Researcher: How does a small helical binder cover exposed aromatic and aliphatic side chains while satisfying the charged and polar groups beside them? That is the problem at this site on a rhodanese domain-containing protein from Streptococcus.

The target sequence is: MRKGSTILLLVIGVVSLFTYRYLRNVTEKEEKKVVHQQSLGPVETNIKWSDASKDAQTYRIRFDQVVAAVKNGAKCYDVRSFLEYQLGHVSIAEHYSLTTLRKGEFPAVVYEVPIYLYGSDSISSAQAAKLLRDEGFLYVYDLGSVEQIKAIGARLNEWW

The starting minibinder, of 63 residues, is: SSDYSPEQEAFLDMLRYIFLIMNSSGEEQQEYKRAAASRIREHVKEGHASESFKRSFLRKLAQ

Modelled complex:
């Protein structure tokens, strides 16, 4: 039984709705960006480190440092499922699932590129970090679950 | 022909329910919420979403 045509029509309708919401959100974000930049001072320093991942605690990783690192060529990976990523993720994160890593498929970047990652829970993020380290990536930072990266200042952009 | 991966089909499936929920009200909306809850549980069972995401999704449906 074929559902391709029905799915296509739904995708067109939903993409149009999300495109409209995306454009509206971008407009609001640009306005907030101006206000936020005017108020930028020392980055959040009241992090409860016991709520952060082990690597974040060890290296004192704040999310603003991850943002800065990504601007300078580091990678931030969301290792959750495609569904989870598409329905809401950290804005600077690219999708590179634990499932992909388990197949032996690794990011096409040199091993010296720093990699920050988060998953659905601390077990899955640790497994992804181990796979990357075993492949030869030199600077892998496991930021833990979605909840743990929120503790260091991250926010997810959710569609609904 | 369906060329979508199982993961892409799961995403499109949940997008469909979000759209139906947002464009309905009353008992019809509650029926879509219940169906969406059933679907996210299936996607977790199939390995396309986590228990943590399921809990967050169900919590948002209750709002």
């Amino acid at each position: 039984m074929r559902k391709g045509s029905t799915i296509l029509l739904l995708v067109i309708g939903v993409v149009s709705l999300f495109t409209y919401r995306y454009l509206r959100n971008v407009t609001e974000k640009e306005e907030k960006k101006v206000v936020h930049q005017q108020s930028l001072g020392p980055v959040e320093t009241n992090i409860k480190w016991s709520d952060a991942s082990k690597d974040a605690q060890t290296y004192r990783i704040r999310f603003d440092q991850v943002v800065a690192a990504v601007k300078n060529g580091a990678k931030c990976y969301d290792v959750r499922s495609f569904l989870e990523y598409q329905l809401g993720h950290v804005s600077i994160a690219e999708h590179y699932s634990l499932t992909t890593l388990r197949k032996g498929e690794f990011p096409a970047v040199v091993y010296e590129v720093p990699i920050y990652l988060y998953g659905s829970d601390s077990i899955s993020s640790a497994q992804a970090a181990k796979l990357l380290r075993d492949e030869g990536f030199l600077y892998v930072y496991d930021l833990g679950s979605v909840e743990q990266i929120k503790a260091i200042g991250a926010r997810l952009n959710e569609w609904w | 022909s369906s060329d979508y991966s199982p993961e892409q089909e799961a995403f499109l499936d949940m997008l469909r329910y979000i759209f139906l929920i947002m464009n309905s009200s009353g008992e019809e909306q509650q029926e879509y919420k219940r169906a969406a809850a059933s679907r996210i549980r299936e996607h977790v069972k199939e390995g396309h979403a986590s228990e943590s995401f399921k809990r967050s999704f169900l919590r948002k449906l209750a709002q």

Modeller: We can compare changes to the binder, each against the working design, meaning the best so far. Every structure and outcome here is computed, and none is measured.

Researcher: What about His48Glu/Lys60Ile? Binder loop residue His48 makes a backbone hydrogen bond to target Ser81. Lys60, in helix 3, forms a salt bridge with target Glu158, lies against Trp160 and hydrogen-bonds to its backbone.

Modeller: The pair is a large predicted loss, with no reliable placement on the target. Isoleucine cannot supply lysine's polar interactions, though either change could be responsible.

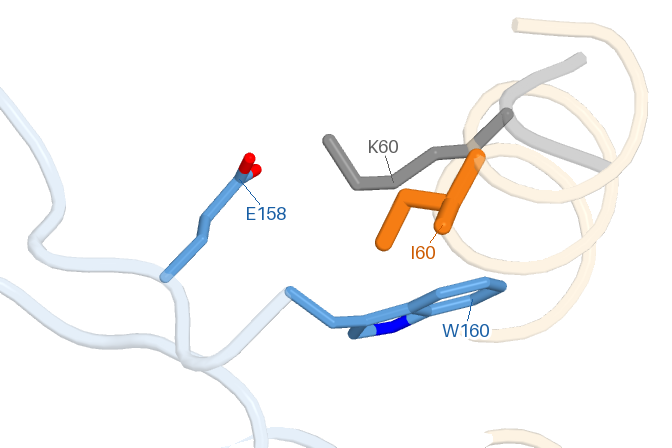
Lys60Ile overlaid on the earlier pose, with the old side chain gray, the new orange, and target Glu158 and Trp160 blue. These views use one predicted model apiece and draw its polar contacts as dashes; only those that persist from model to model count as bonds in the text.

Researcher: Phe11, in helix 1, sits against target Phe82, Leu83, Gln86 and Leu87. What does Phe11Glu do?

Modeller: It is predicted to weaken binding greatly, leaving the pose uncertain. Burying a carboxylate in this largely nonpolar patch is probably costly.

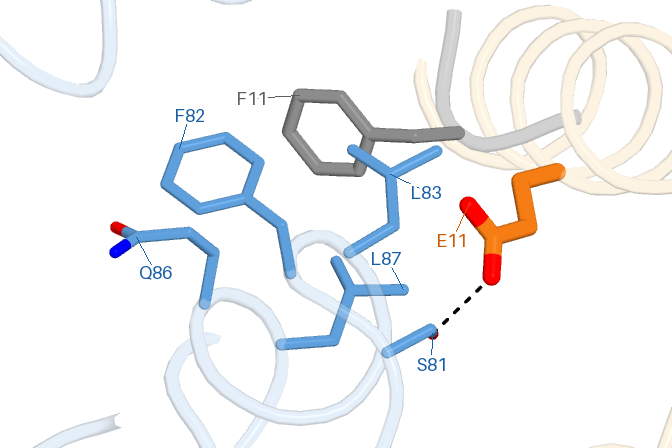
Phe11Glu beside target Phe82, Leu83, Gln86 and Leu87.

Researcher: And uncharged Phe11Gln, at the same patch?

Modeller: This variant is also far inferior by the score, without a dependable pose. That suggests the ring's loss matters, whatever the charge.

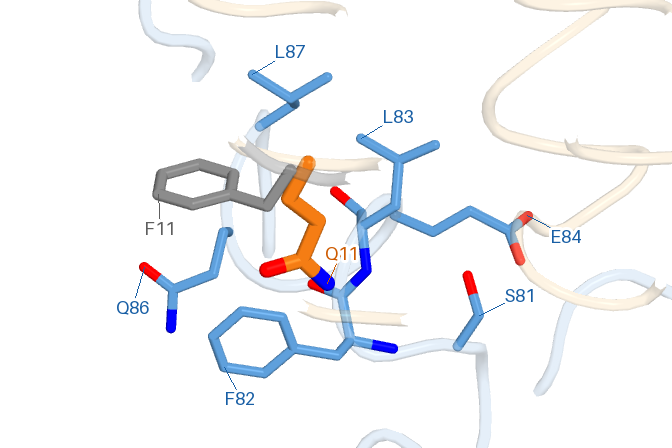
Phe11Gln overlaid on the earlier pose near target Phe82, Leu83 and Leu87.

Researcher: Phe53Arg replaces a helix 3 ring touching target Leu83, Glu84 and Leu87. How does it fare?

Modeller: It is a predicted loss, and its placement is unclear. Arginine could pair with the glutamate but probably covers the leucines poorly.

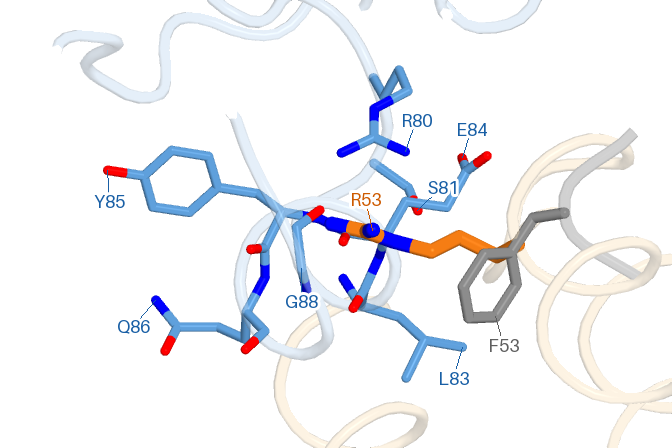
Phe53Arg overlaid on the earlier pose near target Leu83 and Glu84.

Researcher: What about Ser52Ala/Phe57Tyr, also in helix 3? Ser52 grazes target Ser120 and Glu147, while Phe57 rests on target Trp160.

Modeller: Together they are predicted to be very damaging, and no convincing complex emerges. Removing one hydroxyl or burying another might be the cause.

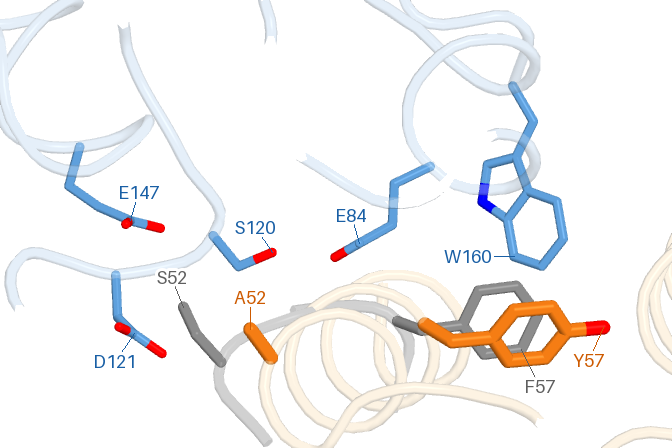
Ser52Ala/Phe57Tyr with target Ser120, Glu147 and Trp160.

Researcher: His43, in helix 2, contacts target Leu83. What happens with His43Tyr?

Modeller: It is superior by the score and becomes the working design. The tyrosine only brushes Leu83, so the contacts do not explain the gain.

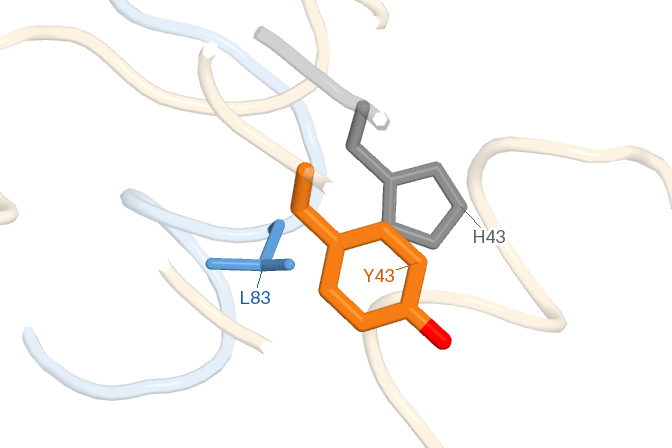
His43Tyr beside target Leu83.

Researcher: In this design, Leu15 of helix 1 meets target Trp159. What does Leu15Ala do?

Modeller: It is predicted to strengthen binding and is carried forward. Alanine still touches Trp159 and the binder shifts, perhaps settling into a better fit.

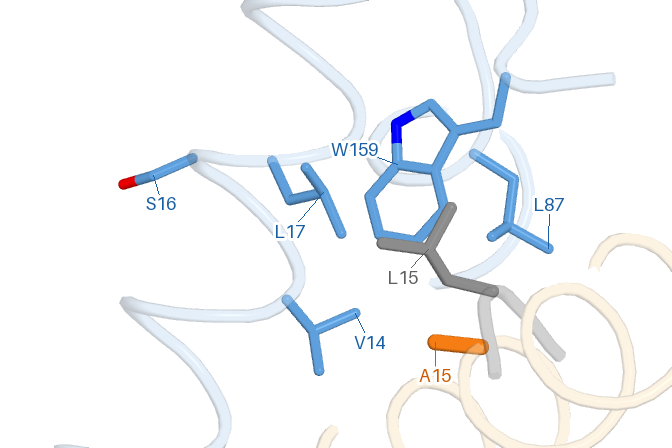
Leu15Ala near target Val14, Leu17 and Trp159.

Researcher: A helical turn along, Phe19 now lies against target Phe18. How about Phe19Arg?

Modeller: It is predicted to be tolerated, but is not kept. The pose shifts and arginine finds no lasting partner, suggesting that this ring contact is dispensable.

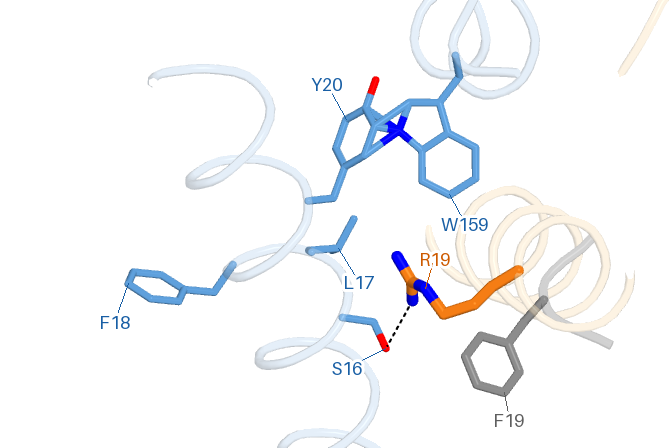
Phe19Arg near target Leu17, Phe18 and Trp159.

Researcher: And Met22Gln/Phe57Ile? Met22, in helix 1, touches target Phe18, and Phe57 touches target Trp160.

Modeller: That brings a large predicted loss, with no trustworthy pose. Both changes may erode nonpolar packing, but their effects cannot be separated.

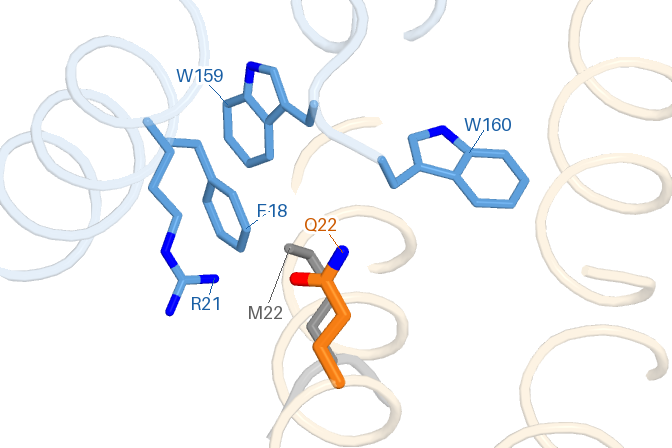
Met22Gln overlaid on the earlier pose near target Phe18, Trp159 and Trp160.

Researcher: Glu7Met/Ser50Tyr alters helix 1's Glu7, against target Phe82, and the loop's Ser50, hydrogen-bonded to target Glu84. What follows?

Modeller: Binding is predicted to weaken sharply, and the arrangement is unresolved. Tyrosine may be too bulky for serine's place, though losing the glutamate could also matter.

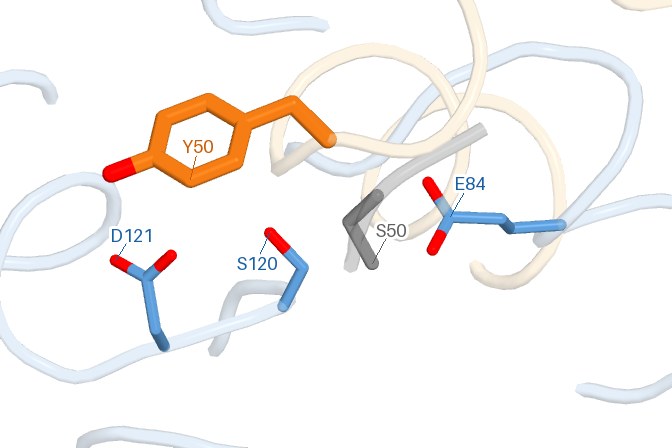
Ser50Tyr overlaid on the earlier pose near target Glu84, Ser120 and Asp121.

Researcher: What of Asp3Glu, where the binder's opening loop skims target Lys3?

Modeller: The prediction hardly moves, so Asp3 stays. Glutamate holds no persistent contact, as might be expected at the periphery.

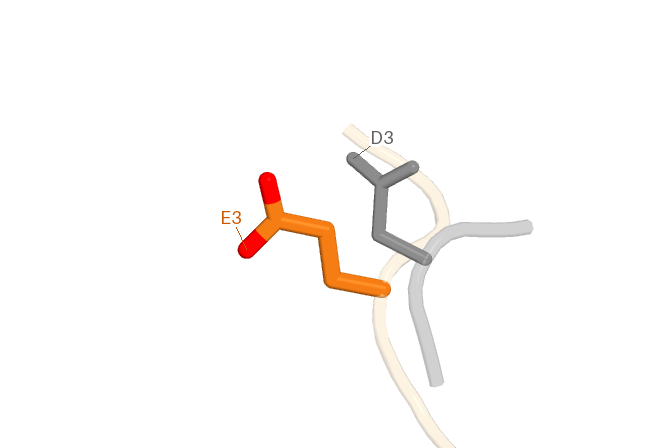
Asp3Glu, with the old binder overlaid on the new pose.

Researcher: Its neighbour Tyr4 touches target Leu8. What does Tyr4Trp do?

Modeller: It is about level by the score and is not adopted. Tryptophan has no stable partner, while binder Arg16 picks up target Leu10, possibly compensating; a separate variant, which comes just before this one in the series, is His48Phe, at the loop residue whose backbone bonds to target Ser81.

Researcher: Before either of those comes Phe53Val, on the same working design. What happens at the ring that covers target Leu83, Glu84 and Leu87?

Modeller: Valine is predicted to be highly damaging, with no well-defined complex. It probably cannot span the leucines, and its branching suits a helix poorly.

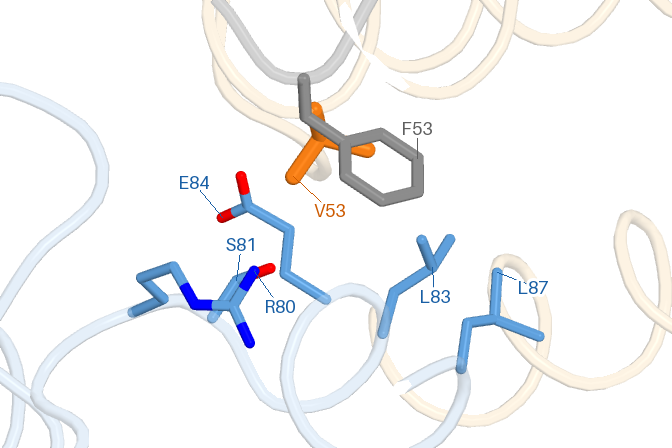
Phe53Val overlaid on the earlier pose near target Leu83, Glu84 and Leu87.

Researcher: And His48Phe itself, at that backbone bond to target Ser81?

Modeller: It is predicted to be tolerated, and His48 stays. The bond survives, presumably because it does not need the histidine side chain.

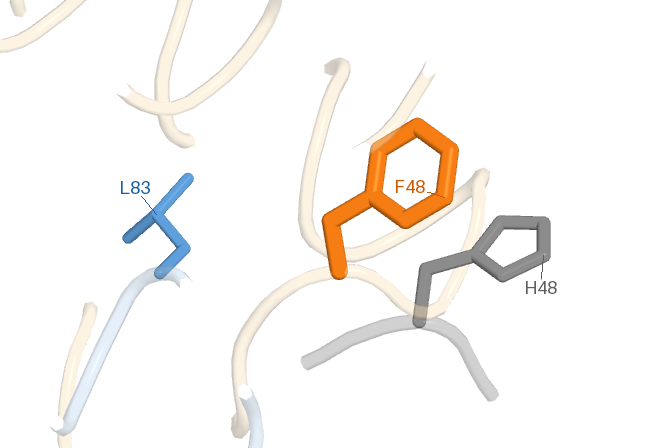
His48Phe beside target Leu83.

Researcher: Where does that leave the working design after Tyr4Trp?

Modeller: It still carries just His43Tyr/Leu15Ala. Binder Tyr4 remains, although its contact with target Leu8 appears optional.

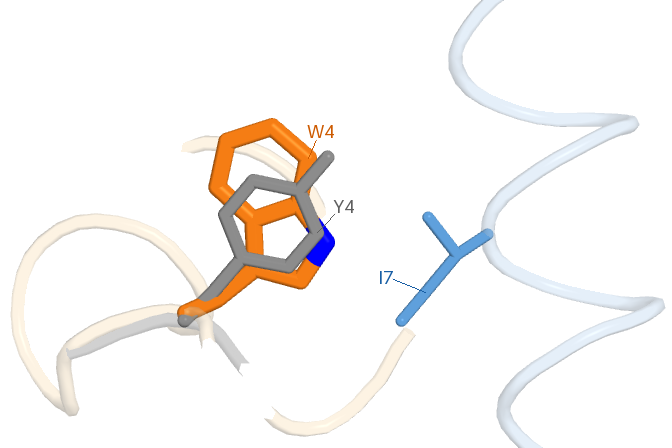
Tyr4Trp near target Ile7, with the old binder overlaid on the new pose.

Researcher: What about His48Arg, again at the backbone link to target Ser81?

Modeller: This variant is far inferior by the score. The bond persists, and binder Phe19 and Tyr43 gain contacts with target Gly13 and Leu83 respectively, but binder Phe53 loses Leu83. A long, charged side chain may disturb the neighbouring packing where a ring does not.

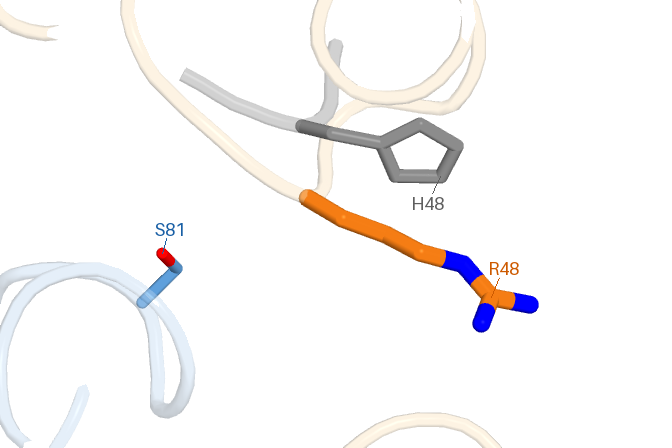
His48Arg beside target Ser81.

Researcher: How does Tyr43His/Phe53Tyr fare? In the working design Tyr43 has no consistent contact, while Phe53 meets target Leu83, Glu84 and Leu87.

Modeller: The pair is predicted to be advantageous and is carried forward. His43 regains target Leu83, and Tyr53 keeps the old ring's partners. Binder Phe11 also reaches target Phe18, and binder Arg16 reaches target Val14. Broader packing may explain the gain, but neither change can take sole credit.

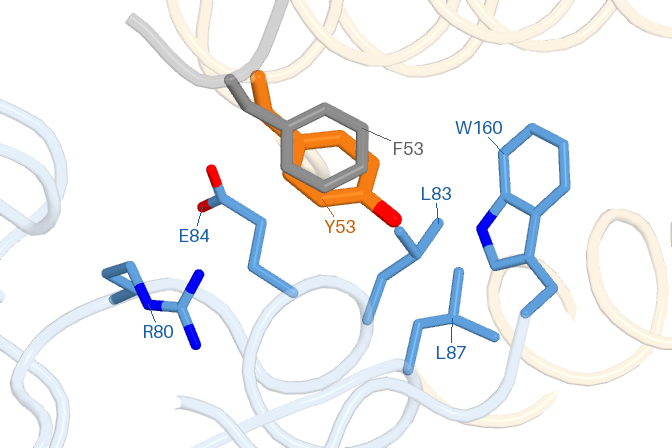
Phe53Tyr among target Arg80, Leu83, Glu84, Leu87 and Trp160.

Researcher: What does Glu7Gln do, where helix 1 leans on target Phe82?

Modeller: A large predicted loss follows, and the binder cannot be placed with confidence. The similar shapes suggest that charge matters, although the contact with Phe82 does not explain why.

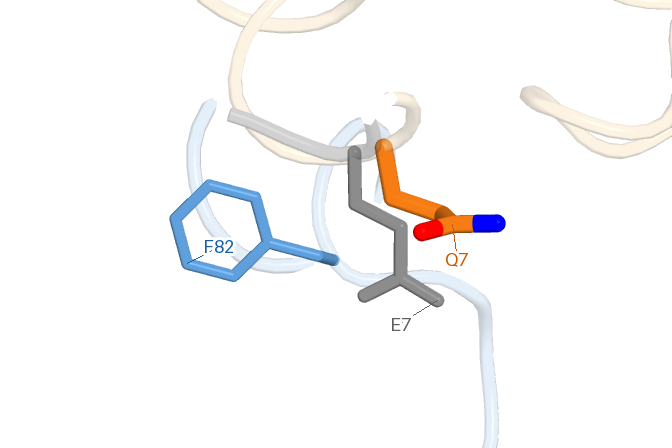
Glu7Gln overlaid on the earlier pose beside target Phe82.

Researcher: Ala15 touches target Trp159. What about Ala15Phe?

Modeller: Predicted binding is essentially unchanged, so alanine stays. The ring reaches target Val14, Phe18 and Trp159, and binder Met22 gains target Trp160, but binder Phe11 and Arg16 lose Phe18 and Val14. These exchanges may cancel, so small size alone seems not to explain alanine's advantage over leucine.

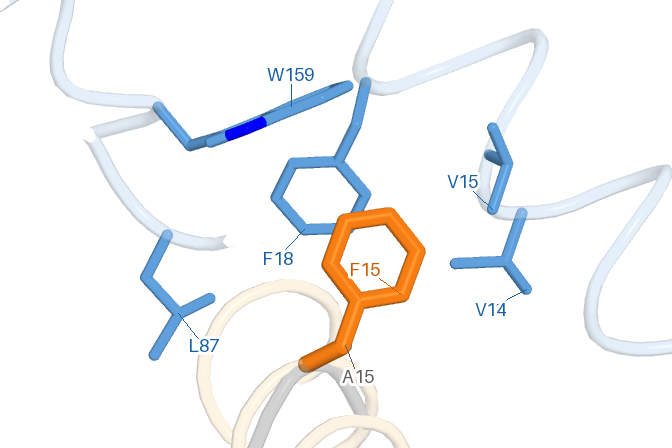
Ala15Phe near target Val14, Phe18 and Trp159, with the old binder overlaid on the new pose.

Researcher: And Ala49Tyr, at a loop residue lightly touching target Ser81, Leu83 and Glu84?

Modeller: It is predicted to be severely damaging, with no credible pose. There is probably too little room for a ring.

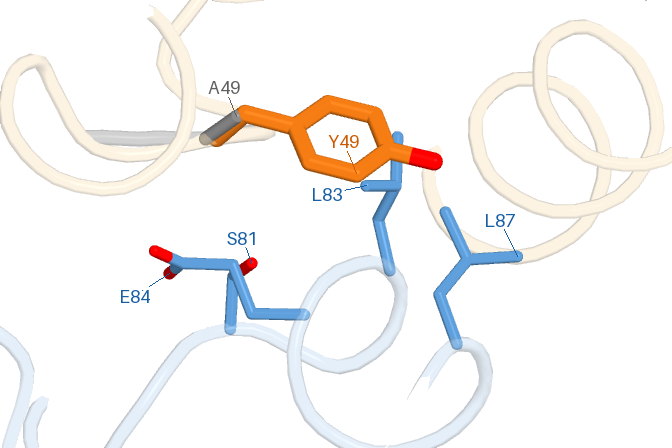
Ala49Tyr overlaid on the earlier pose near target Ser81, Leu83 and Glu84.

Researcher: Which design is best overall?

Modeller: The one carrying Leu15Ala/Phe53Tyr, with His43 restored. It is far superior to the start by the score, and its interface is confidently predicted.

Its sequence is: SSDYSPEQEAFLDMARYIFLIMNSSGEEQQEYKRAAASRIREHVKEGHASESYKRSFLRKLAQ

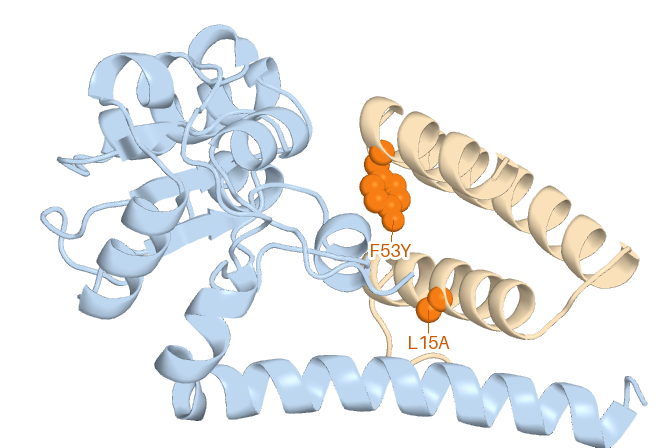
The final complex, with the target pale blue, the binder pale orange, and Leu15Ala and Phe53Tyr as orange spheres.

Researcher: What does this target want from a binder?

Modeller: The predictions favor aromatic rings over the target's Phe82 to Leu87 stretch: phenylalanine at binder position 11, and tyrosine or phenylalanine at 53, with Tyr53 accompanied by His43 in the best design. They also favor glutamate at 7, a small residue at 49, histidine or phenylalanine at 48, and alanine or phenylalanine at 15, facing target Trp159.

With less certainty, because these were changed only in pairs, they favor keeping binder Ser50 bonded to target Glu84, Phe57 against target Trp160, and Lys60 paired with target Glu158. Binder positions 3, 4 and 19 look more permissive. The changes they disfavor are glutamate or glutamine at 11, arginine or valine at 53, glutamine at 7, arginine at 48 and tyrosine at 49.